Substitutions in an antibody Fv modelled against a bacterial phosphotyrosine protein phosphatase

The target was a bacterial phosphotyrosine protein phosphatase, with the sequence: MKKVLMVCSGNLDRSPTAAMVLAEMCAPMWVASAGTERWAKNKVTQELLEEADIICVMEDAHHRHIHKQFGPEHASKVVVLDVPDNYVCWDADLVRILKPKIRAALGLPTSQ

The site spanned two helices, a short stretch of strand and neighbouring loops. The binder was an antibody Fv, numbered sequentially along each chain, with the starting sequence: VH: QITLKESGPTLVKPTQTLTLTCTFSGFSLSNGVVFPSWIRQPPGKALEWLASIIQQDKKAYNPSLKSRLTVTKDTSKNQVVLTMTNMDPVDTATYYCARRALGALDYWGQGTLVTVSS VL: DIQMTQSPSSLSTSVGDRVTITCRASDDIVNDLAWYQQKPGKAPKLLIYDASILQSGVASRFSGSGSGTDFTFTISSLQPEDVATYFCQQYLGRALTFGQGTKLEIK

Modelled complex:
């Protein structure tokens, strides 16, 4: 069982949706979401990065932010999902994009 | 054994605020992978989703009703509370609490009929 | 919101018959679809989730299939205790939407 951290900029739309999607695919699992911005609802911290076995970020900029602010020690746990910032939280379009990307990132079986 | 039980008034006057409580037994409402949800069913009509408490205690509301709805969780009492303001006779329905697990609603309360009438 | 159109609205058939109920989603919901049974005065009971996965404790005569926008629910051999209203429900994203139901009766 893996511990997964989902990361986007503001922690308003993409990372909370990704956490929800994973929770509904593979319960029970530790999953949390956080943001890189100073105003993020739940900010990325060293503790969250250490707790996670896998860190899924929405864009490469989030990966670079983690590396710059917290150092390279988490780099091997980071997967970039490539999900642009043009969705509303829990919209069907966002869920539809996130499902296959999360499955691939975590090595989960393809849904039928 | 997992059970859900709705409690609250069965008769409400128009413009009043409805408050319903759901008490969960057999599992904890600690933040996890199951999500308390409220659904209603007007007599003879389809089910309508109202609200859920989801990952990290975020709230999700039916957009057509969001200005009238509030959902809160009390983990120490294993309860979820729904508040719906400005009740109208069209809001007469059976109100269910349920839990969303793996996307679907796997356990439901018995439901409580709420009648909105002068 | 994604609308669910369910058909038929009612169905009357004989014990032992095969029953088929369909749901169509207004947009692609992948396989995020559940089927419920509701008897008069009772809460719905989950039968099938992920379009085709049978909920624990549910009789094997119930099944589901489909993906995308078109979904089918089947009772392979109707039993007297299966008299109920059946609903589909989509759960792609935050909003849950339900079909209007199929009332199943025995002739």
């Amino acid at each position: 069982m893996k511990k997964v951290l989902m990361v986007c900029s503001g922690n308003l739309d993409r990372s909370p949706t990704a956490a929800m999607v994973l929770a509904e695919m593979c319960a029970p699992m530790w999953v949390a979401s956080a943001g890189t911005e100073r105003w993020a609802k739940n900010k990325v911290t060293q503790e969250l990065l250490e707790e996670a076995d896998i860190i899924c970020v929405m864009e490469d900029a989030h990966h670079r932010h983690i590396h710059k602010q917290f150092g390279p020690e988490h780099a091997s746990k980071v997967v970039v999902l490539d999900v642009p910032d043009n969705y509303v939280c829990w919209d069907a379009d966002l869920v539809r994009i996130l499902k296959p990307k999360i499955r691939a990132a975590l090595g989960l079986p393809t849904s039928q | 054994q997992i059970t859900l039980k709705e409690s609250g008034p069965t008769l409400v006057k128009p413009t009043q605020t409805l408050t319903l409580t759901c008490t969960f037994s057999g599992f904890s409402l600690s933040n996890g992978v199951v999500f308390p949800s409220w659904i209603r069913q007007p007599p003879g009509k389809a089910l309508e989703w109202l609200a859920s408490i989801i990952q990290q205690d975020k709230k999700a509301y039916n957009p057509s009703l969001k200005s009238r709805l509030t959902v809160t969780k009390d983990t120490s009492k294993n309860q979820v509370v729904l508040t719906m303001t400005n009740m109208d006779p069209v809001d007469t329905a059976t109100y269910y609490c349920a839990r969303r697990a793996l996307g679907a609603l796997d356990y439901w309360g018995q439901g409580t009929l709420v009648t909105v009438s002068s | 919101d994604i609308q669910m159109t369910q058909s038929p609205s009612s169905l009357s058939t004989s014990v032992g018959d095969r029953v088929t109920i369909t749901c169509r989603a207004s947009d692609d919901i992948v396989n995020d679809l559940a089927w419920y049974q509701q008897k008069p005065g009772k809460a719905p009971k989950l039968l099938i989730y992920d379009a085709s996965i049978l909920q624990s404790g549910v009789a094997s005569r119930f099944s589901g299939s489909g993906s995308g926008t078109d979904f089918t629910f089947t009772i392979s051999s109707l039993q007297p205790e299966d008299v109920a209203t059946y609903f589909c429900q989509q759960y792609l994203g935050r909003a849950l939407t339900f079909g209007q139901g199929t009332k199943l009766e025995i002739k």

The heavy chain mainly faced the target helix running from Pro16 to Glu24 and the strand from Val31 to Ser33. The light chain faced the loop around target Trp90 and the helix carrying Arg96 and Lys99. All structures and outcomes described here were computed by structure prediction, and no binding was measured.

The first variant combined heavy-chain Val33→Met in CDR-H1 with heavy-chain Lys58→Thr in CDR-H2. The valine had rested against target Ala23 and Pro28, and the lysine against Pro16. The pair was predicted to leave stability about the same, and the starting design was retained. Methionine added target Ala27, threonine only grazed Lys41, and the heavy-chain Gly103 backbone gained a hydrogen bond to target Glu24. Gains and losses may have cancelled.

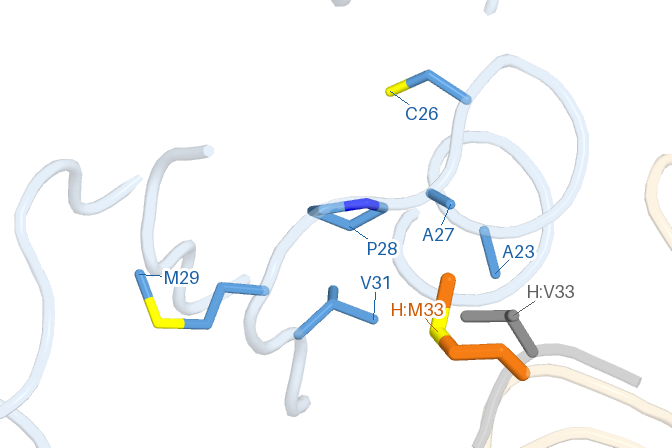
Heavy-chain Val33→Met near target Ala23, Ala27 and Pro28, with the old side chain gray, the new one orange and target residues blue. Here and below, any dashes link polar atoms that lie close in one sampled model; the text counts only contacts that most of the models share.

Light-chain Ser52→Gly removed a CDR-L2 side chain that had only brushed target Gln112. No appreciable change in stability was predicted. Glycine made no persistent contact, suggesting that the serine had contributed little.

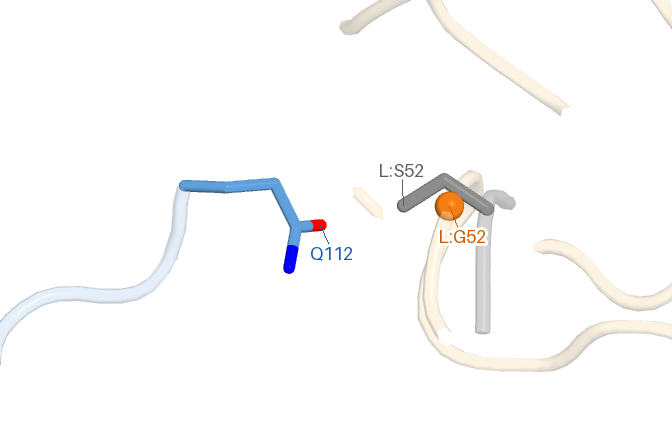
Light-chain Ser52→Gly beside target Gln112.

Light-chain Asp28→Lys in CDR-L1 was paired with light-chain Leu92→Phe in CDR-L3. The aspartate backbone had hydrogen-bonded to target Arg96, while the leucine lay against target Ala92 and Val95. Together they were predicted to destabilize the complex severely, and the Fv could not be placed reliably. A positive charge near Arg96 or an oversized ring against the helix could each have been responsible.

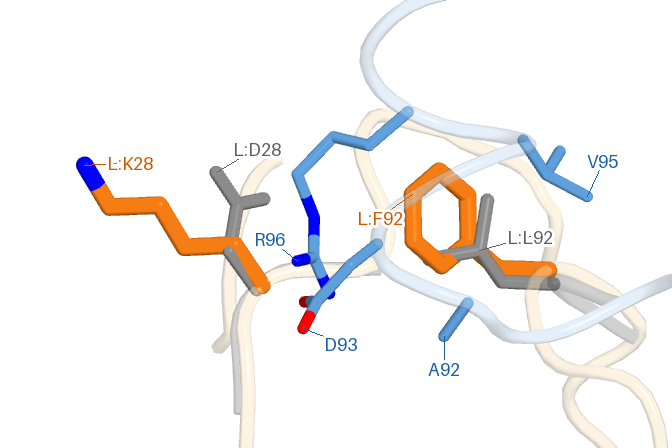
Light-chain Leu92→Phe and Asp28→Lys, overlaid on the earlier pose, with target Ala92, Asp93, Val95 and Arg96.

Heavy-chain Val33→Ile enlarged the side chain touching target Ala23 and Pro28 by one carbon. The predicted effect was neutral. Isoleucine made only glancing contact with target Ala27 and Pro28, so the added bulk apparently found little useful surface.

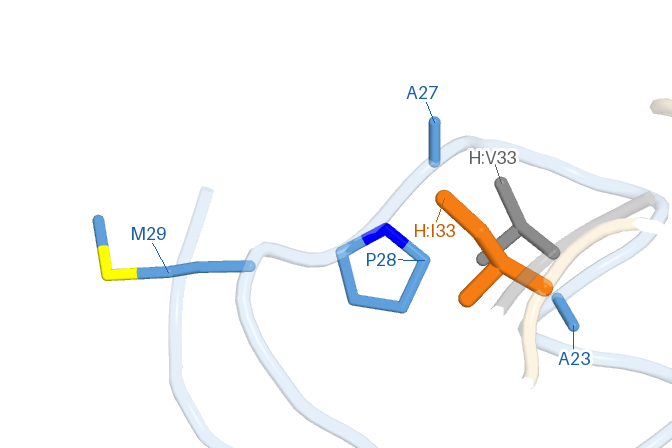
Heavy-chain Val33→Ile with target Ala23, Ala27, Pro28 and Met29.

Light-chain Asp27→Ser replaced a CDR-L1 residue that formed a salt bridge with target Arg96 but also lay near the like-charged Asp93. The complex was predicted to be about as stable as before. Serine scarcely reached Arg96, and relief of the repulsion may have offset the lost attraction.

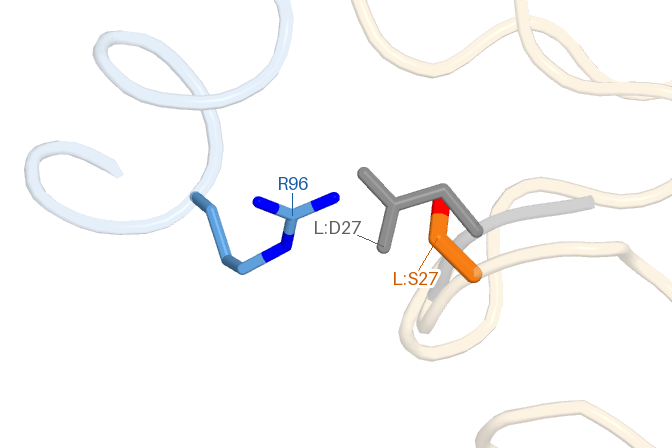
Light-chain Asp27→Ser beside target Arg96.

Heavy-chain Phe35→Asn was made together with light-chain Asp50→Ile. The CDR-H1 phenylalanine had contacted target Met20 and Ala23, whereas the CDR-L2 aspartate had no consistent target partner. This variant was predicted to destabilize the complex greatly and gave no dependable binding geometry. Replacing a nonpolar ring with a small amide was a plausible cause, although the light-chain substitution could have contributed.

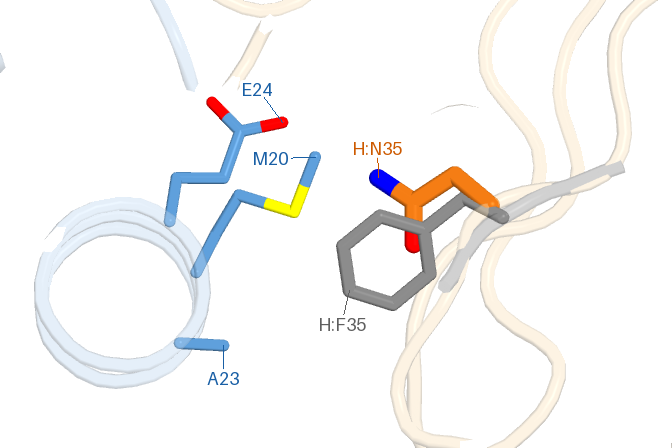
Heavy-chain Phe35→Asn, overlaid on the earlier pose, with target Met20, Ala23 and Glu24.

Another variant carried heavy-chain Leu102→Phe in CDR-H3 and light-chain Leu92→His. The first leucine had leaned on target Glu24, and the second on Ala92 and Val95. Strong destabilization was predicted, with no well-defined pose. Rigid rings may have fitted poorly where the leucines had sat, but their effects could not be separated.

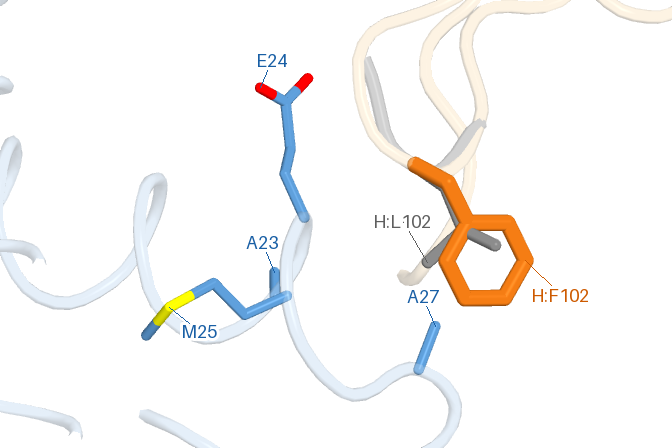
Heavy-chain Leu102→Phe, overlaid on the earlier pose, with target Ala23, Glu24, Met25 and Ala27.

Light-chain Gly93→Ile added a branched side chain in CDR-L3, where glycine had lightly touched target Trp90 and Val95. This substitution alone was predicted to destabilize the complex sharply, leaving the contacts unresolved. The loop probably lacked room for the side chain, or needed a backbone conformation that glycine adopts most easily.

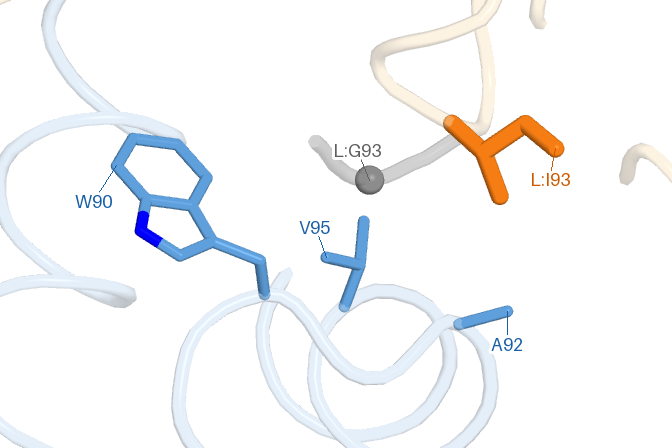
Light-chain Gly93→Ile with target Trp90, Ala92 and Val95.

Light-chain Gly93→Leu altered the same glycine beside target Trp90 and Val95. It too was predicted to be highly destabilizing, and no reliable pose emerged. Leucine branches farther from the backbone than isoleucine, so the result pointed to bulk or the loss of glycine more than to a particular shape.

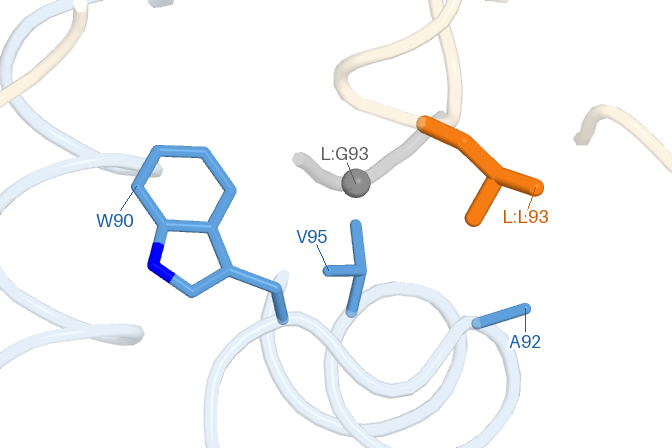
Light-chain Gly93→Leu with target Trp90, Ala92 and Val95.

Heavy-chain Arg100→Lys in CDR-H3 was combined with light-chain Arg94→Lys in CDR-L3. The former arginine had made a salt bridge with target Glu24. The latter had paired with target Asp91, lain against Trp90 and hydrogen-bonded to the backbones of Cys89 and Trp90. Although both charges were preserved, the variant was predicted to destabilize the complex severely, and its placement was uncertain. At least one position probably needed the reach or the flat, hydrogen-bonding guanidinium group of arginine.

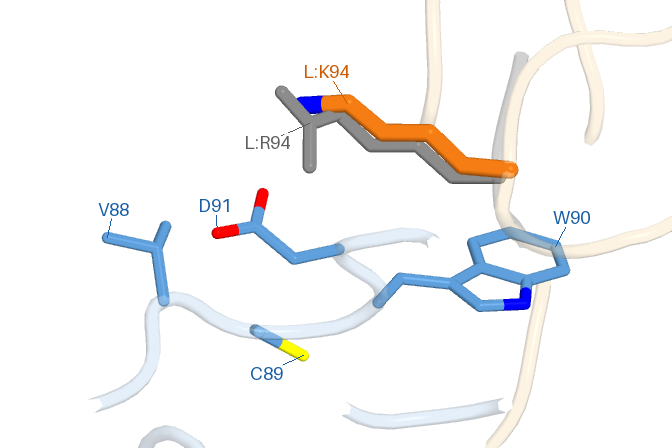
Light-chain Arg94→Lys with target Val88, Cys89, Trp90 and Asp91.

Heavy-chain Arg100→Phe exchanged the salt-bridge partner of target Glu24 for an aromatic residue. A large loss of stability was predicted, again without a trustworthy pose. Phenylalanine cannot pair with a carboxylate, and may have left Glu24 uncompensated at the interface.

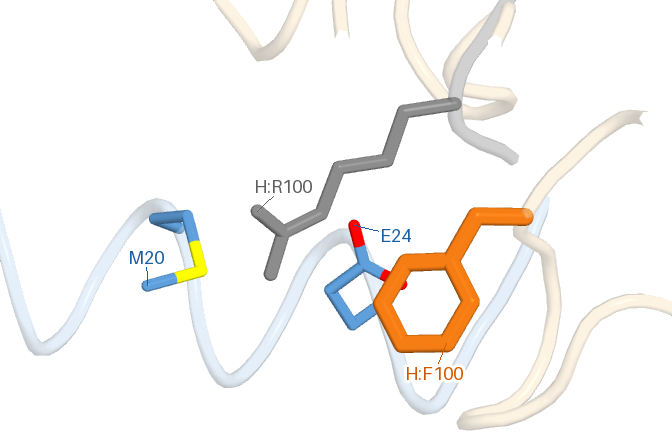
Heavy-chain Arg100→Phe with target Met20 and Glu24.

Heavy-chain Gln55→Phe replaced a CDR-H2 residue that had hydrogen-bonded to the backbone of target Val31. The substitution was predicted to stabilize the complex, and this variant replaced the starting design as the best design so far. The ring contacted target Pro16, Ala19, Met20, Val31 and Ala32, a nonpolar patch between helix and strand whose burial probably outweighed the lost bond. Elsewhere, heavy-chain Phe35 gained contact with target Trp90 and light-chain Leu92 with target Arg96, while light-chain Asn31 lost a hydrogen bond to target Ser111.

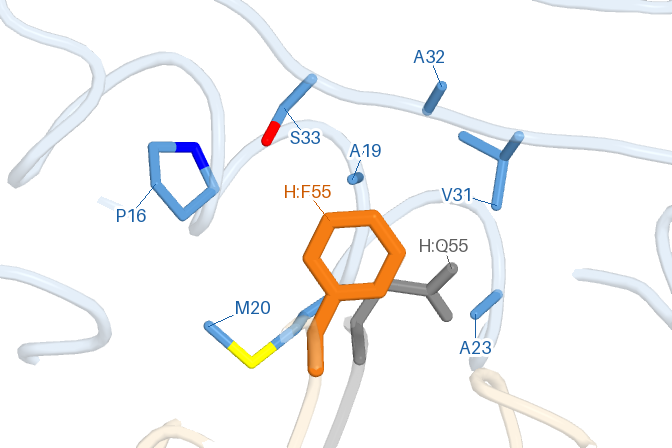
Heavy-chain Gln55→Phe with target Pro16, Ala19, Met20, Val31 and Ala32.

On that background, heavy-chain Phe55→Asp put a short acidic side chain in place of the ring covering this patch. It was predicted to destabilize the complex, so phenylalanine was kept. Aspartate held no lasting target contact, and heavy-chain Gln56 lost a hydrogen bond to target Ser33. New contacts, including a salt bridge from heavy-chain Asp57 to target Lys41, apparently did not make up for uncovering the nonpolar surface.

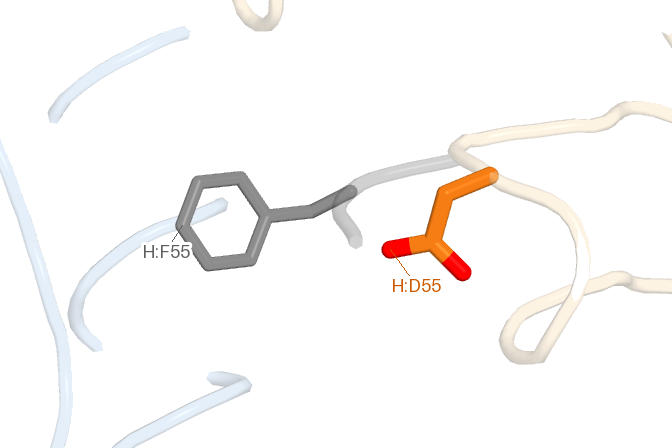
Heavy-chain Phe55→Asp, with the previous binder overlaid on the new pose.

Heavy-chain Leu102→Gly was tested with light-chain Leu92→Arg. In the best design so far, the heavy-chain leucine touched target Glu24 and Cys26, and the light-chain leucine touched Ala92, Val95 and Arg96. The prediction was a far less stable complex with no settled orientation. Glycine may have left a gap, or arginine may have been repelled by target Arg96.

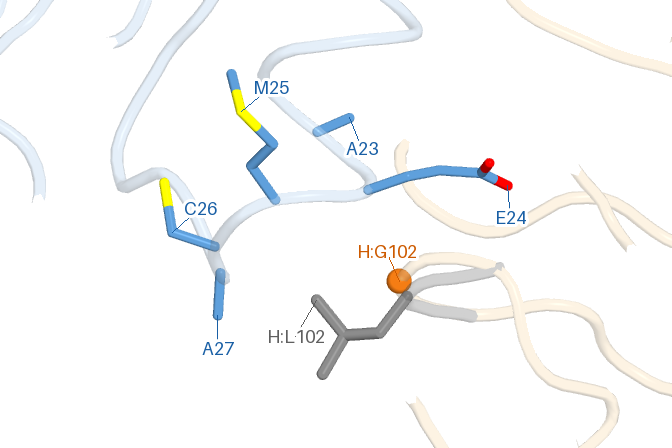
Heavy-chain Leu102→Gly, overlaid on the earlier pose, with target residues Ala23 to Ala27.

Heavy-chain Val33→Phe was paired with light-chain Asn31→Gly in CDR-L1. At this stage the valine contacted target Ala23, and the asparagine only skimmed Ser111. The combination was predicted to stabilize the complex, and both substitutions were carried forward. The new ring lay against target Ala19, Met20, Ala23 and Val31, while heavy-chain Phe55 gave up target Val31 and Ala32. Glycine made no sustained contact. The ring reached nonpolar surface that methionine and isoleucine had not, making it the likelier source of the gain, although neither substitution was tested alone.

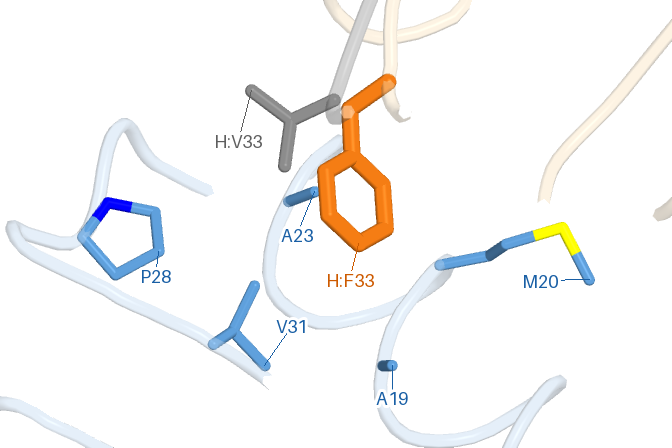
Heavy-chain Val33→Phe with target Ala19, Met20, Ala23 and Val31.

Heavy-chain Phe55→Tyr added a hydroxyl to the ring now resting on target Pro16, Ala19 and Met20. Further stabilization was predicted, making this the best design so far. Tyrosine kept those contacts and hydrogen-bonded to both the backbone and side chain of target Ser33, while heavy-chain Gln56 gained contact with target Lys41. The hydroxyl appeared to have found a polar partner without displacing the ring.

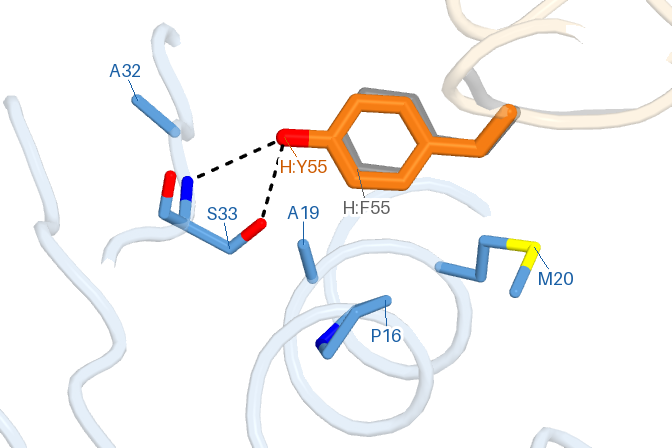
Heavy-chain Phe55→Tyr with target Pro16, Ala19, Met20 and Ser33.

Heavy-chain Phe33→Tyr added a hydroxyl to the ring contacting target Ala19, Met20, Ala23 and Val31. This was predicted to destabilize the complex and was not retained. Tyrosine hydrogen-bonded to the target Val31 backbone but lost Ala19 and Met20. Accommodating the hydroxyl here probably cost more in packing than the bond returned.

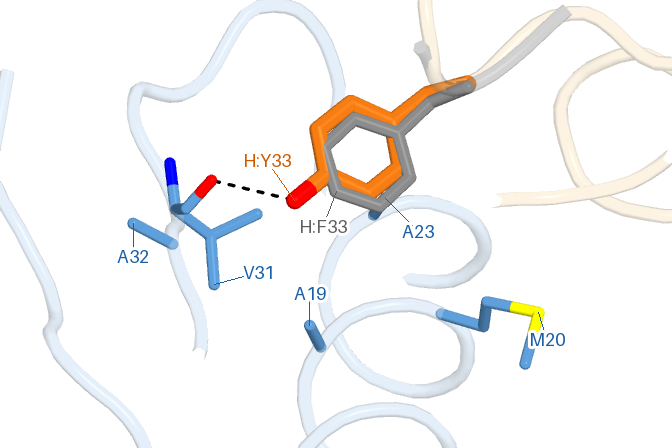
Heavy-chain Phe33→Tyr with target Ala19, Met20, Ala23 and Val31.

The best design overall carried heavy-chain Val33→Phe, heavy-chain Gln55→Tyr and light-chain Asn31→Gly, and was predicted to form a far more stable complex than the starting design. Its sequence was: VH: QITLKESGPTLVKPTQTLTLTCTFSGFSLSNGFVFPSWIRQPPGKALEWLASIIYQDKKAYNPSLKSRLTVTKDTSKNQVVLTMTNMDPVDTATYYCARRALGALDYWGQGTLVTVSS VL: DIQMTQSPSSLSTSVGDRVTITCRASDDIVGDLAWYQQKPGKAPKLLIYDASILQSGVASRFSGSGSGTDFTFTISSLQPEDVATYFCQQYLGRALTFGQGTKLEIK

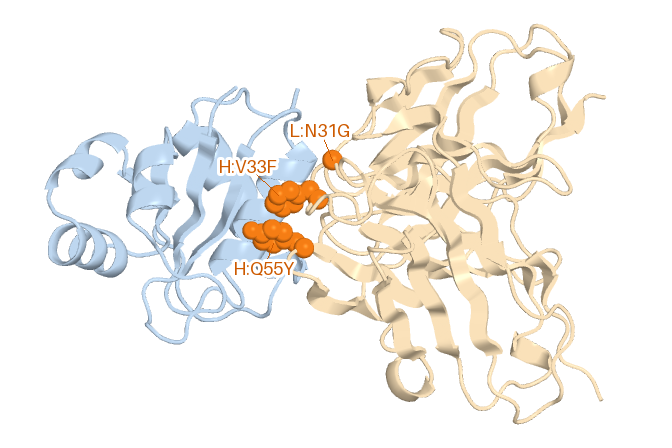
The whole final complex, with the target pale blue, the binder pale orange and side chains that differ from the start as orange spheres.

Taken together, the predictions favored aromatic coverage of the nonpolar surface around target Ala19 and Met20. Heavy-chain position 55 did best with tyrosine, which also reached target Ser33, and poorly with aspartate. Heavy-chain position 33 favored phenylalanine over tyrosine. Beside them, heavy-chain Phe35 and Ile54 spanned target Met20 and Trp90.

Around this patch, the favored design paired heavy-chain Arg100 with target Glu24, light-chain Arg94 with target Asp91, and the unvaried light-chain Asp32 with target Lys99. The predictions argued directly against phenylalanine at heavy-chain position 100 and bulky replacements for light-chain Gly93. Support for keeping heavy-chain Phe35 and Leu102 and light-chain Leu92 and Arg94 was less direct, because they were changed only in paired substitutions. Light-chain positions 27 and 52 accepted smaller residues with little predicted effect.